# Nanobody design against a HicB-like antitoxin

The target is a HicB-like antitoxin of toxin-antitoxin system domain-containing protein.

Target sequence: MIRTYQYYAIFNFAEDGINVTFPDLPGCITCGDSVDEALLMAKEALELFLDGEPVEDIPPPQWLMPELLNLKDKAYLIEASITYY

Starting nanobody, numbered sequentially along the chain: QVQLVETGGGLVQAGGSLRLSCATSGFTGYIFVAGWYRQAPGKERELVASIYALGGTRYADSVKGRFTISRDNAKNTISLEMNSLKPDDTAVYYCNITYKGGGYGENWGQGTQVTVSS

The predicted pose of the binder on its target:
Amino acid sequence: MIRTYQYYAIFNFAEDGINVTFPDLPGCITCGDSVDEALLMAKEALELFLDGEPVEDIPPPQWLMPELLNLKDKAYLIEASITYY
Amino acid sequence: QVQLVETGGGLVQAGGSLRLSCATSGFTGYIFVAGWYRQAPGKERELVASIYALGGTRYADSVKGRFTISRDNAKNTISLEMNSLKPDDTAVYYCNITYKGGGYGENWGQGTQVTVSS
């Protein structure tokens, strides 16, 4: 069985790259050197975070429309698909 | 609880090398980012190097080309190899981790002193 999960990630554009965090998933963190790379890394980090978690333990997304306090930050909706055997 | 134990510090002459090690325990799940930080007397703690689960590394400009961060996931250890040490690298060095459901900055070890003499 495949389930699809969607969470917003915050992309923080820094001098040395893009820092990626998930407000609803504390500890789900990655980075990239470009937006395209950061999008790929965000998907992989989300998959890694959710892997092995029972469905009932996965937090529902609560951050539907982020209010970004930093003007350099951007929110991206990240989708991950998890296979359950 | 999360435990962080830093080792490998000491007194070394300028130009010398040290390898720091951070043993991590007391958590379950995956480490998403690990970092080495340092704090000299009278200064704020600063990030020295970080390593991400998916392979990315970041270094402070002052240590680029001289320091290398690495991790061993099987042993839950994070290492910092420090080469070409300078007196300005003198500080207490701390490791920290962010793991699934855990908070950055909530748990610190006692650190390991690095002293570089000229």
């Amino acid at each position: 069985m495949i389930r699809t999960y969607q969470y917003y990630a915050i992309f923080n554009f820094a001098e040395d790259g893009i820092n990626v965090t998930f407000p609803d998933l504390p500890g789900c963190i990655t980075c990239g050197d470009s937006v395209d790379e950061a999008l790929l890394m965000a998907k992989e980090a989300l998959e890694l975070f959710l892997d092995g978690e029972p469905v009932e333990d996965i937090p529902p997304p609560q951050w539907l429309m982020p209010e970004l306090l930093n003007l350099k930050d951007k929110a991206y909706l990240i989708e991950a698909s998890i296979t359950y055997y | 609880q999360v435990q962080l134990v830093e080792t490998g510090g000491g007194l070394v002459q300028a130009g010398g090398s040290l390898r720091l090690s951070c043993a991590t325990s007391g958590f379950t799940g995956y480490i998403f980012v690990a970092g080495w930080y340092r704090q000299a007397p009278g200064k704020e703690r600063e990030l020295v190097a970080s390593i991400y689960a998916l392979g990315g590394t970041r270094y402070a400009d002052s240590v680029k080309g001289r320091f290398t961060i690495s991790r061993d996931n099987a042993k839950n250890t994070i290492s910092l190899e420090m080469n070409s040490l300078k007196p300005d690298d003198t500080a207490v060095y701390y490791c920290n981790i962010t793991y699934k459901g855990g908070g950055y900055g909530e748990n610190w070890g006692q650190g390991t002193q690095v002293t570089v003499s000229s």

All structures here are computer models of binder and target together, and the binding outcomes are predictions drawn from them rather than measurements.

## CDR1 and the target's helical surface

The first candidate puts methionine in place of the binder's Phe32, in CDR1, and predicted binding is about the same. The phenyl ring spans the target's Gly27 and Cys28 in a loop and its helical Ala45, Leu48 and Phe49. Methionine keeps only Leu48 and Phe49, which suggests that a flexible hydrophobic chain covers the important part of this patch. The starting design remains the current lead.

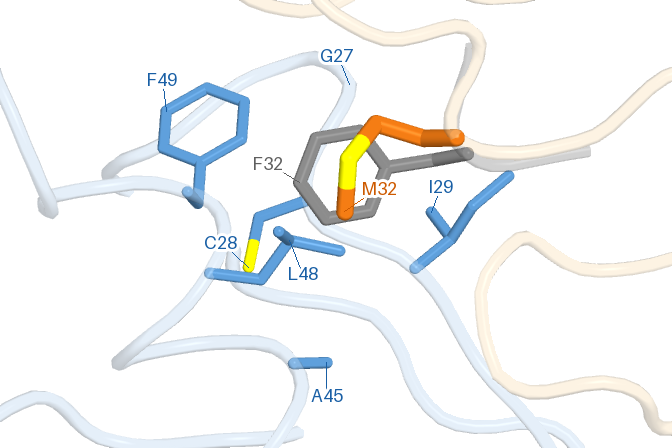
Methionine (new side chain, orange) in place of Phe32 (old side chain, gray), with target residues in blue, including Gly27, Cys28, Ala45, Leu48 and Phe49. Dashes in these pictures mark polar contacts in a single prediction; the description keeps to bonds found in a majority of the models.

## CDR2, CDR3 and the target's strand

With leucine in place of Tyr52, in CDR2, the modelled interface deteriorates sharply. Tyrosine lies against the target's strand residues Ile29, Thr30 and Cys31, whereas the leucine candidate cannot be positioned reliably. Hydrophobicity alone seems insufficient here.

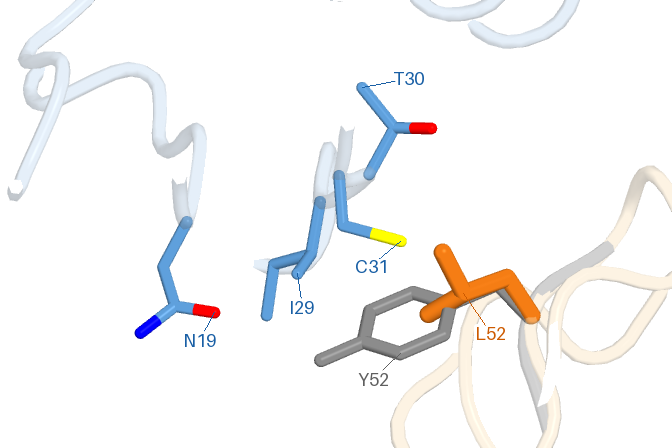
Leucine in place of Tyr52, overlaid on the earlier pose beside target Ile29, Thr30 and Cys31.

Asparagine in place of Tyr52 also brings a large predicted loss, again with no dependable binding geometry. A small amide can form hydrogen bonds, but probably cannot cover the strand as a broad, flat ring does.

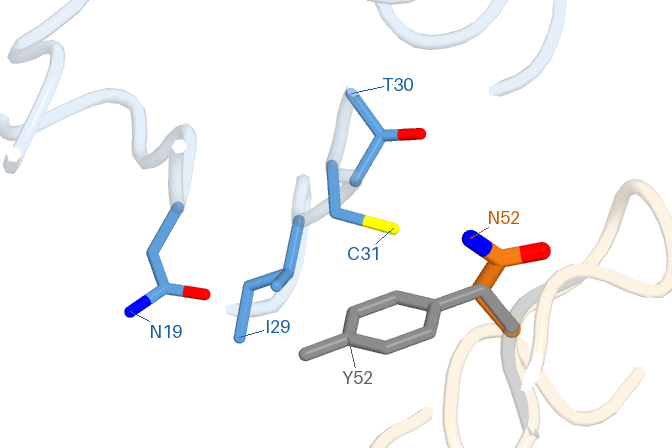
Asparagine in place of Tyr52, superimposed on the earlier pose near target Ile29, Thr30 and Cys31.

The next candidate combines phenylalanine in place of Tyr52 with isoleucine in place of Thr98, in CDR3, and it underperforms in silico. In the current lead, Thr98 rests on the target's Gly27 and Ile29. Both mutations remove a hydroxyl group, and with the pose uncertain, neither can be singled out. The loss is milder than the previous two, perhaps because the ring survives.

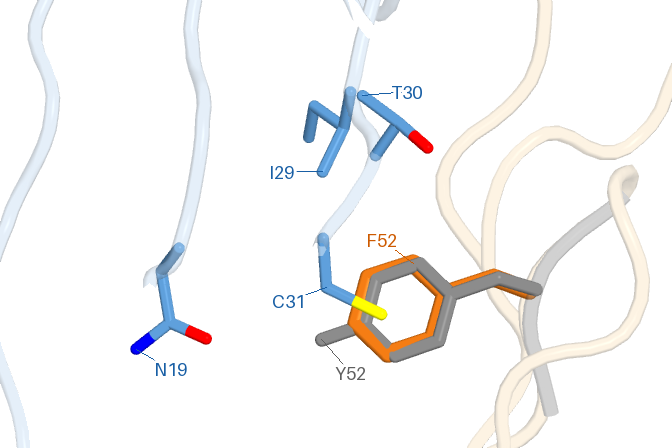
Phenylalanine in place of Tyr52, with target Asn19, Ile29, Thr30 and Cys31.

Phenylalanine in place of Tyr99, in CDR3, is predicted to be harmful. The tyrosine only grazes the target's Pro26 and Gly27, and the candidate has no trustworthy pose. Contacts do not explain this result, although the hydroxyl might help shape the binder's own loop.

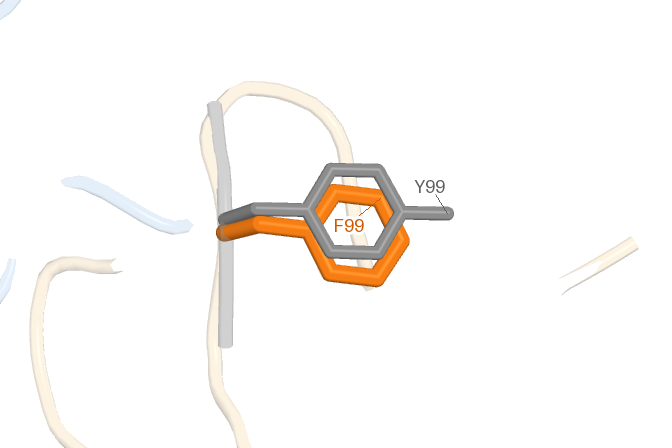
Phenylalanine in place of Tyr99, with no target residue near enough to be drawn.

## Around the target's Leu48 and its acidic loops

Valine in place of Ala53, in CDR2, yields a predicted gain. Alanine scarcely reaches the target's Leu48, while valine packs against it. The two added methyl groups plausibly fill spare room beside this nonpolar helical residue. The candidate becomes the current lead, and Val53 is carried forward.

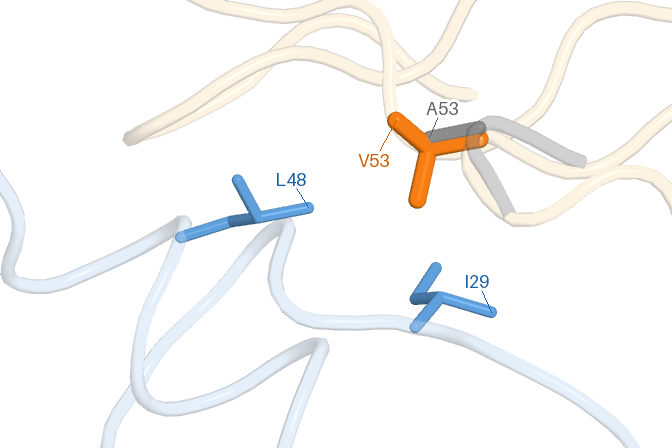
Valine in place of Ala53, with target Ile29 and Leu48.

Predicted binding is much weaker with asparagine in place of Arg58, in CDR2. Arginine forms a salt bridge with the target's Asp33, donates hydrogen bonds to the backbone of Asp16 and Gly32, and leans on Asp16 and Cys31. The asparagine candidate finds no convincing pose. A short, neutral side chain presumably lacks the reach and charge suited to this acidic region.

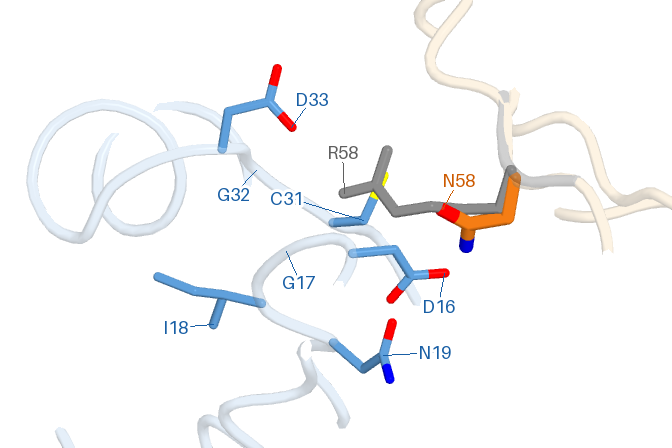
Asparagine in place of Arg58, laid over the earlier pose with target Asp16, Cys31, Gly32 and Asp33.

Serine in place of Lys100, in CDR3, causes a large predicted loss. Lysine lies along the target's Phe49 and Glu53, hydrogen-bonding to the backbone of the former and forming a salt bridge with the latter. Serine has neither the hydrocarbon stem nor the charged tip, which may be why the complex becomes uncertain.

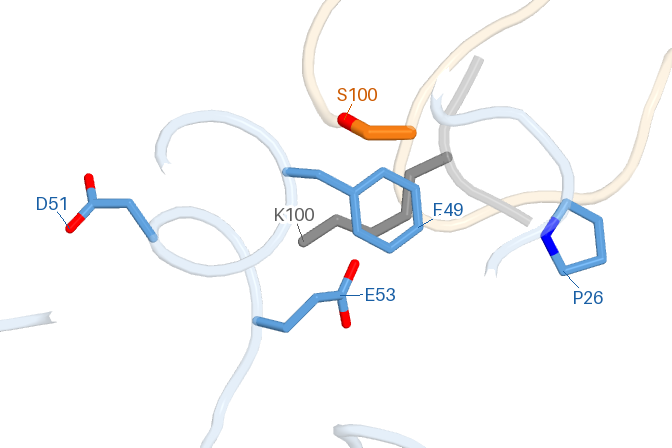
Serine in place of Lys100, with target Pro26, Phe49, Asp51 and Glu53.

## The strand and the neighboring helix

A candidate with arginine in place of Tyr52 underperforms badly in silico. No reliable arrangement replaces the tyrosine's packing on target Ile29, Thr30 and Cys31. Arginine is large, but its flexible, charged chain appears to be a poor substitute for a rigid ring on this uncharged stretch.

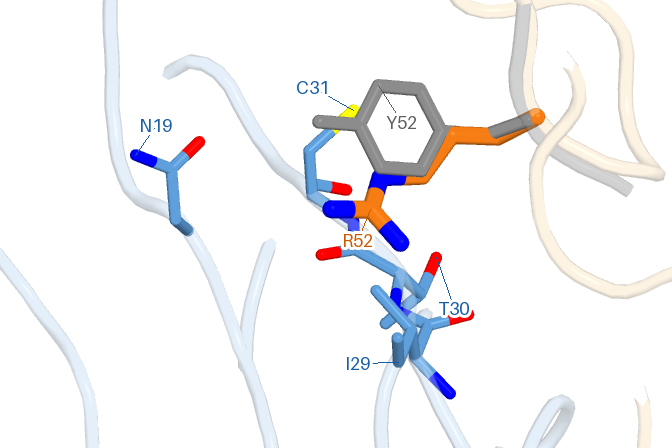
Arginine in place of Tyr52, mapped onto the earlier pose beside target Ile29, Thr30 and Cys31.

With leucine in place of Tyr30, in CDR1, and glycine in place of Tyr104, in CDR3, the modelled interface improves. Leucine packs on the target's Leu48 as tyrosine does, and position 104 has no persistent target contact in either form. Elsewhere, the binder's Gly102 gains a backbone-to-backbone hydrogen bond with target Pro26, while Thr98 loses touch with target Gly27. A better fit on Leu48 or a more pliable CDR3 could be responsible, but their effects cannot be separated. Both mutations enter the current lead.

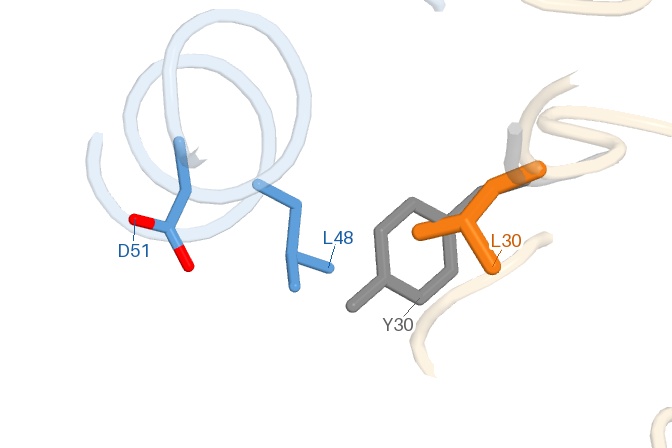
Leucine in place of Tyr30, with target Leu48 and Asp51.

Asparagine in place of Leu54, in CDR2, is predicted to be very harmful. Leucine nestles against the target's helical Met41, Glu44, Ala45 and Leu48. Asparagine keeps Met41 and Glu44 and adds hydrogen bonds to target Thr30 and the Met41 backbone, but gives up Ala45 and Leu48. Polar groups must shed water to form such bonds, so they probably fail to repay the lost hydrophobic packing.

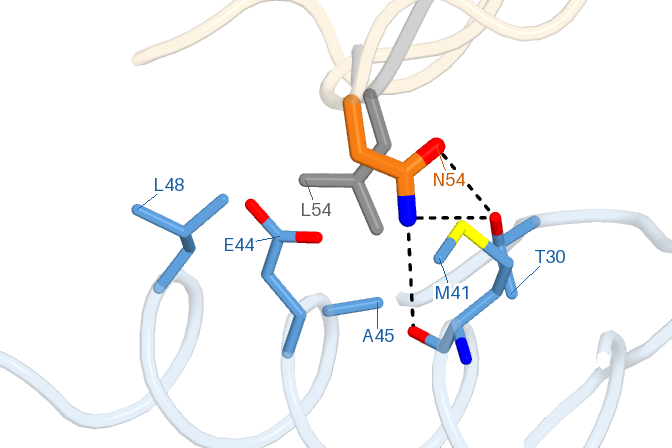
Asparagine in place of Leu54, with target Thr30, Met41, Glu44, Ala45 and Leu48.

## CDR3 and the loop at the target's Pro26

Glutamine in place of Gly102 is predicted to be harmless, though no more helpful than glycine. The backbone hydrogen bond to target Pro26 gives way to a light touch on Pro26 and Gly27, while the binder's Thr98 regains target Gly27. That bond therefore looks dispensable, and the current lead is unchanged.

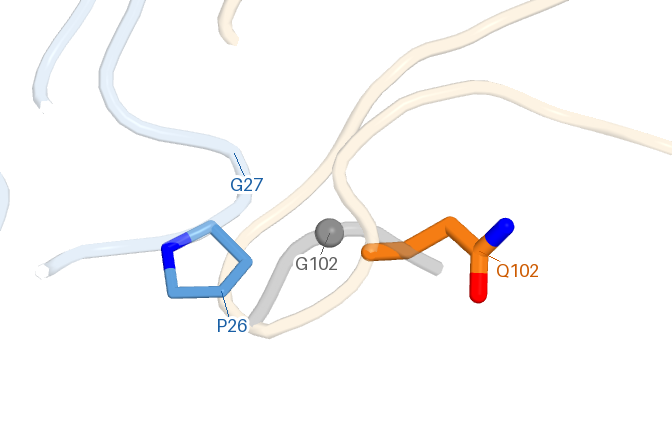
Glutamine in place of Gly102, with target Pro26 and Gly27.

One residue earlier, leucine in place of Gly101 makes predicted binding far weaker. Glycine makes its own backbone hydrogen bond with target Pro26; leucine loses this and settles against target Phe49, Glu53 and Asp57. The binder's Lys100 gains a hydrogen bond to the target's Asp51 backbone, but Phe32 leaves target Gly27, Thr98 leaves target Ile29, and Arg58 loses its bond to the target's Asp16 backbone. Such scattered changes suggest that the added bulk shifts the whole binder.

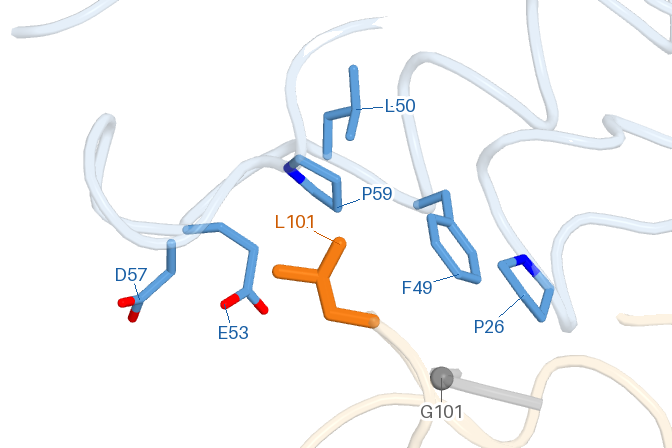
Leucine in place of Gly101, with target Pro26, Phe49, Glu53 and Asp57.

## CDR2 and the surrounding loops

The modelled interface deteriorates greatly with leucine in place of Arg58. In the current lead, arginine has a salt bridge and a backbone hydrogen bond with the target's Asp16, a hydrogen bond with Asn19, and packing on Asp16, Gly17 and Cys31. Leucine retains only the packing on Asp16. Farther away, the binder's Gly101 loses its bond to target Pro26, although Thr98 picks up target Gly27 and Lys100 bonds to the target's Asp51 backbone. As with asparagine, lost length and charge are the likely cause.

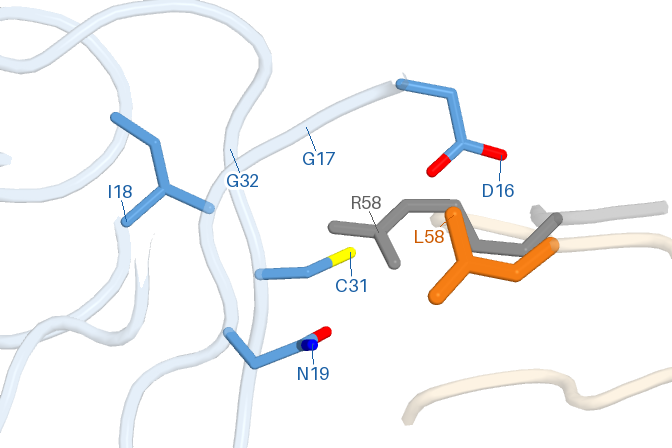
Leucine in place of Arg58, with target Asp16, Gly17, Asn19 and Cys31.

Pairing asparagine in place of Leu54 with arginine in place of Gly102 gives a large predicted loss. Asparagine hydrogen-bonds to target Thr30 but makes none of leucine's packing on the helix. Arginine merely brushes target Pro26 and Gly27, without glycine's backbone bond, and the binder's Thr98 recovers target Gly27. Asparagine alone already produces a large loss, so this candidate says little about arginine.

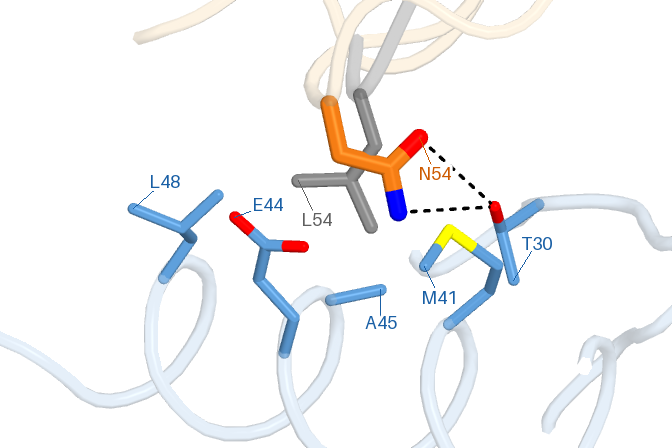
Asparagine in place of Leu54, shown among target Thr30, Met41, Glu44, Ala45 and Leu48.

Arginine in place of Tyr52 returns, now in the lead carrying Leu30 and Gly104, and predicted binding is again much weaker. The packing on target Ile29, Thr30 and Cys31 is replaced by no credible pose. The preference for tyrosine seems to persist despite the changes elsewhere.

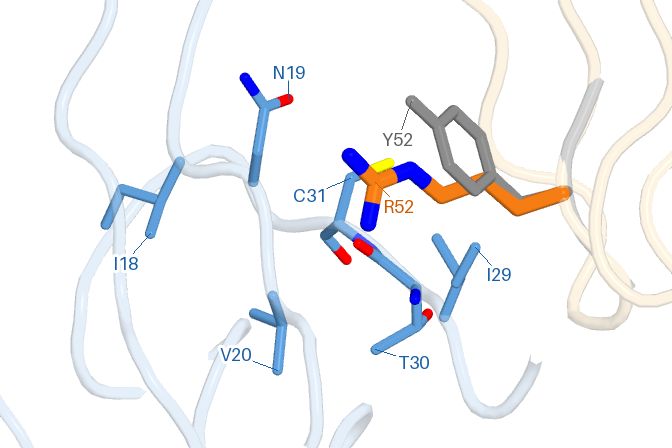
Arginine in place of Tyr52, overlaid on the earlier pose with target Asn19, Ile29, Thr30 and Cys31.

Glutamine in place of Gly56, in CDR2, outperforms the current lead in silico. Glycine has no lasting target contact, whereas glutamine packs on the target's Cys31 and hydrogen-bonds to Thr30 and the Cys31 backbone. The binder's Thr98 regains target Gly27, while Arg58 and Gly102 lose their bonds to the backbone of target Asp16 and Pro26, respectively, and Lys100 stops packing on target Glu53. Unlike asparagine at 54, this amide adds hydrogen bonds without displacing a hydrophobic side chain, which may explain the net gain. Gln56 joins the current lead.

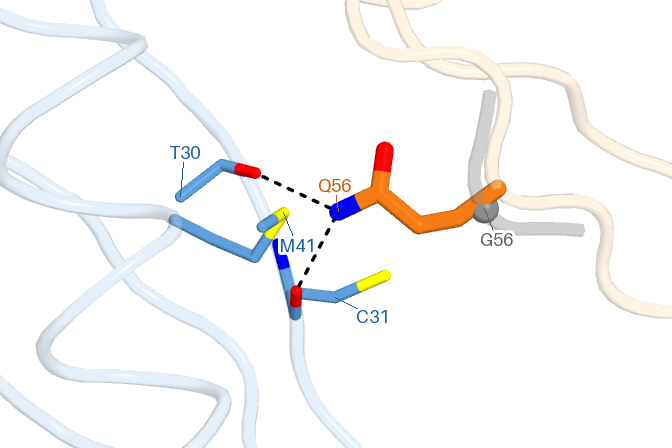
Glutamine in place of Gly56, with target Thr30, Cys31 and Met41.

## The aromatic residues of CDR1 and CDR3

Leucine in place of Phe32, together with leucine in place of Tyr99, is predicted to be very harmful. The current lead has Phe32 spread across target Gly27, Cys28, Ala45, Leu48 and Phe49, with Tyr99 just skimming target Pro26 and Gly27; the candidate has no well-defined pose. Position 32 tolerates methionine, whereas position 99 suffers even with phenylalanine, so the loss cannot simply be assigned to the missing Phe32 ring.

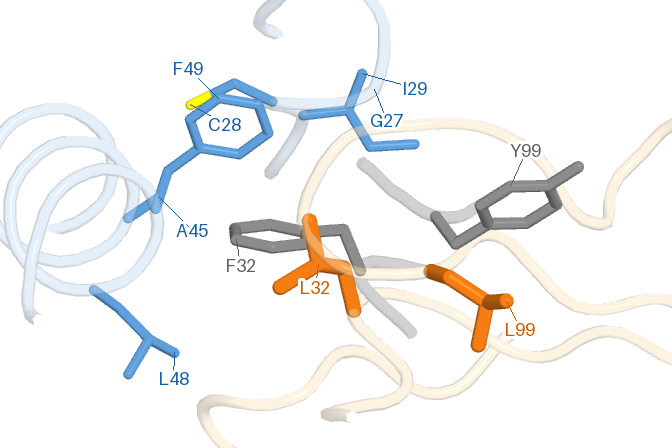
Leucine in place of both Phe32 and Tyr99, with target Gly27, Cys28, Ala45, Leu48 and Phe49.

## What the target asks of a binder

The best design overall carries Leu30, Val53, Gln56 and Gly104. Its interface is modelled with confidence, and its predicted binding is far stronger than that of the starting nanobody.

Final sequence: QVQLVETGGGLVQAGGSLRLSCATSGFTGLIFVAGWYRQAPGKERELVASIYVLGQTRYADSVKGRFTISRDNAKNTISLEMNSLKPDDTAVYYCNITYKGGGGGENWGQGTQVTVSS

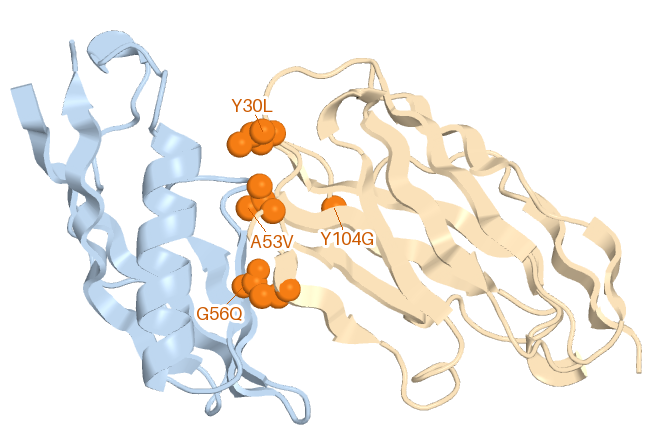
The whole final complex, with the target pale blue, the binder pale orange and the side chains that differ from the start as orange spheres.

Against the target's helical surface, the predictions favor hydrophobic side chains. The binder's Leu54 covers target Met41, Glu44 and Ala45, while Leu30, Val53 and Phe32 gather around target Leu48. Valine is preferred to alanine at 53, and methionine can substitute at 32. Leu30 is supported only in combination with Gly104.

Along the target's strand from Ile29 to Cys31, the predictions favor tyrosine at binder position 52 and the hydrogen-bonding amide of glutamine at 56. The binder's Val33 and Thr98 add packing on target Ile29, although neither is tested alone.

Near the target's acidic loops, long, positively charged side chains are preferred. The binder's Lys100 pairs with target Glu53. Arg58 fares much better than its replacements, though its partners vary and in the final model it only packs on target Cys31. CDR3 does best keeping Tyr99 and Gly101, whose backbone bonds to target Pro26, while position 102 accepts glutamine.

The predictions argue against losing the ring at binder position 52, making 54 polar, putting shorter, neutral residues at 58 or 100, removing the hydroxyl at 99, or adding bulk at 101. They favor new contacts that fill unused space and leave the existing hydrophobic packing intact.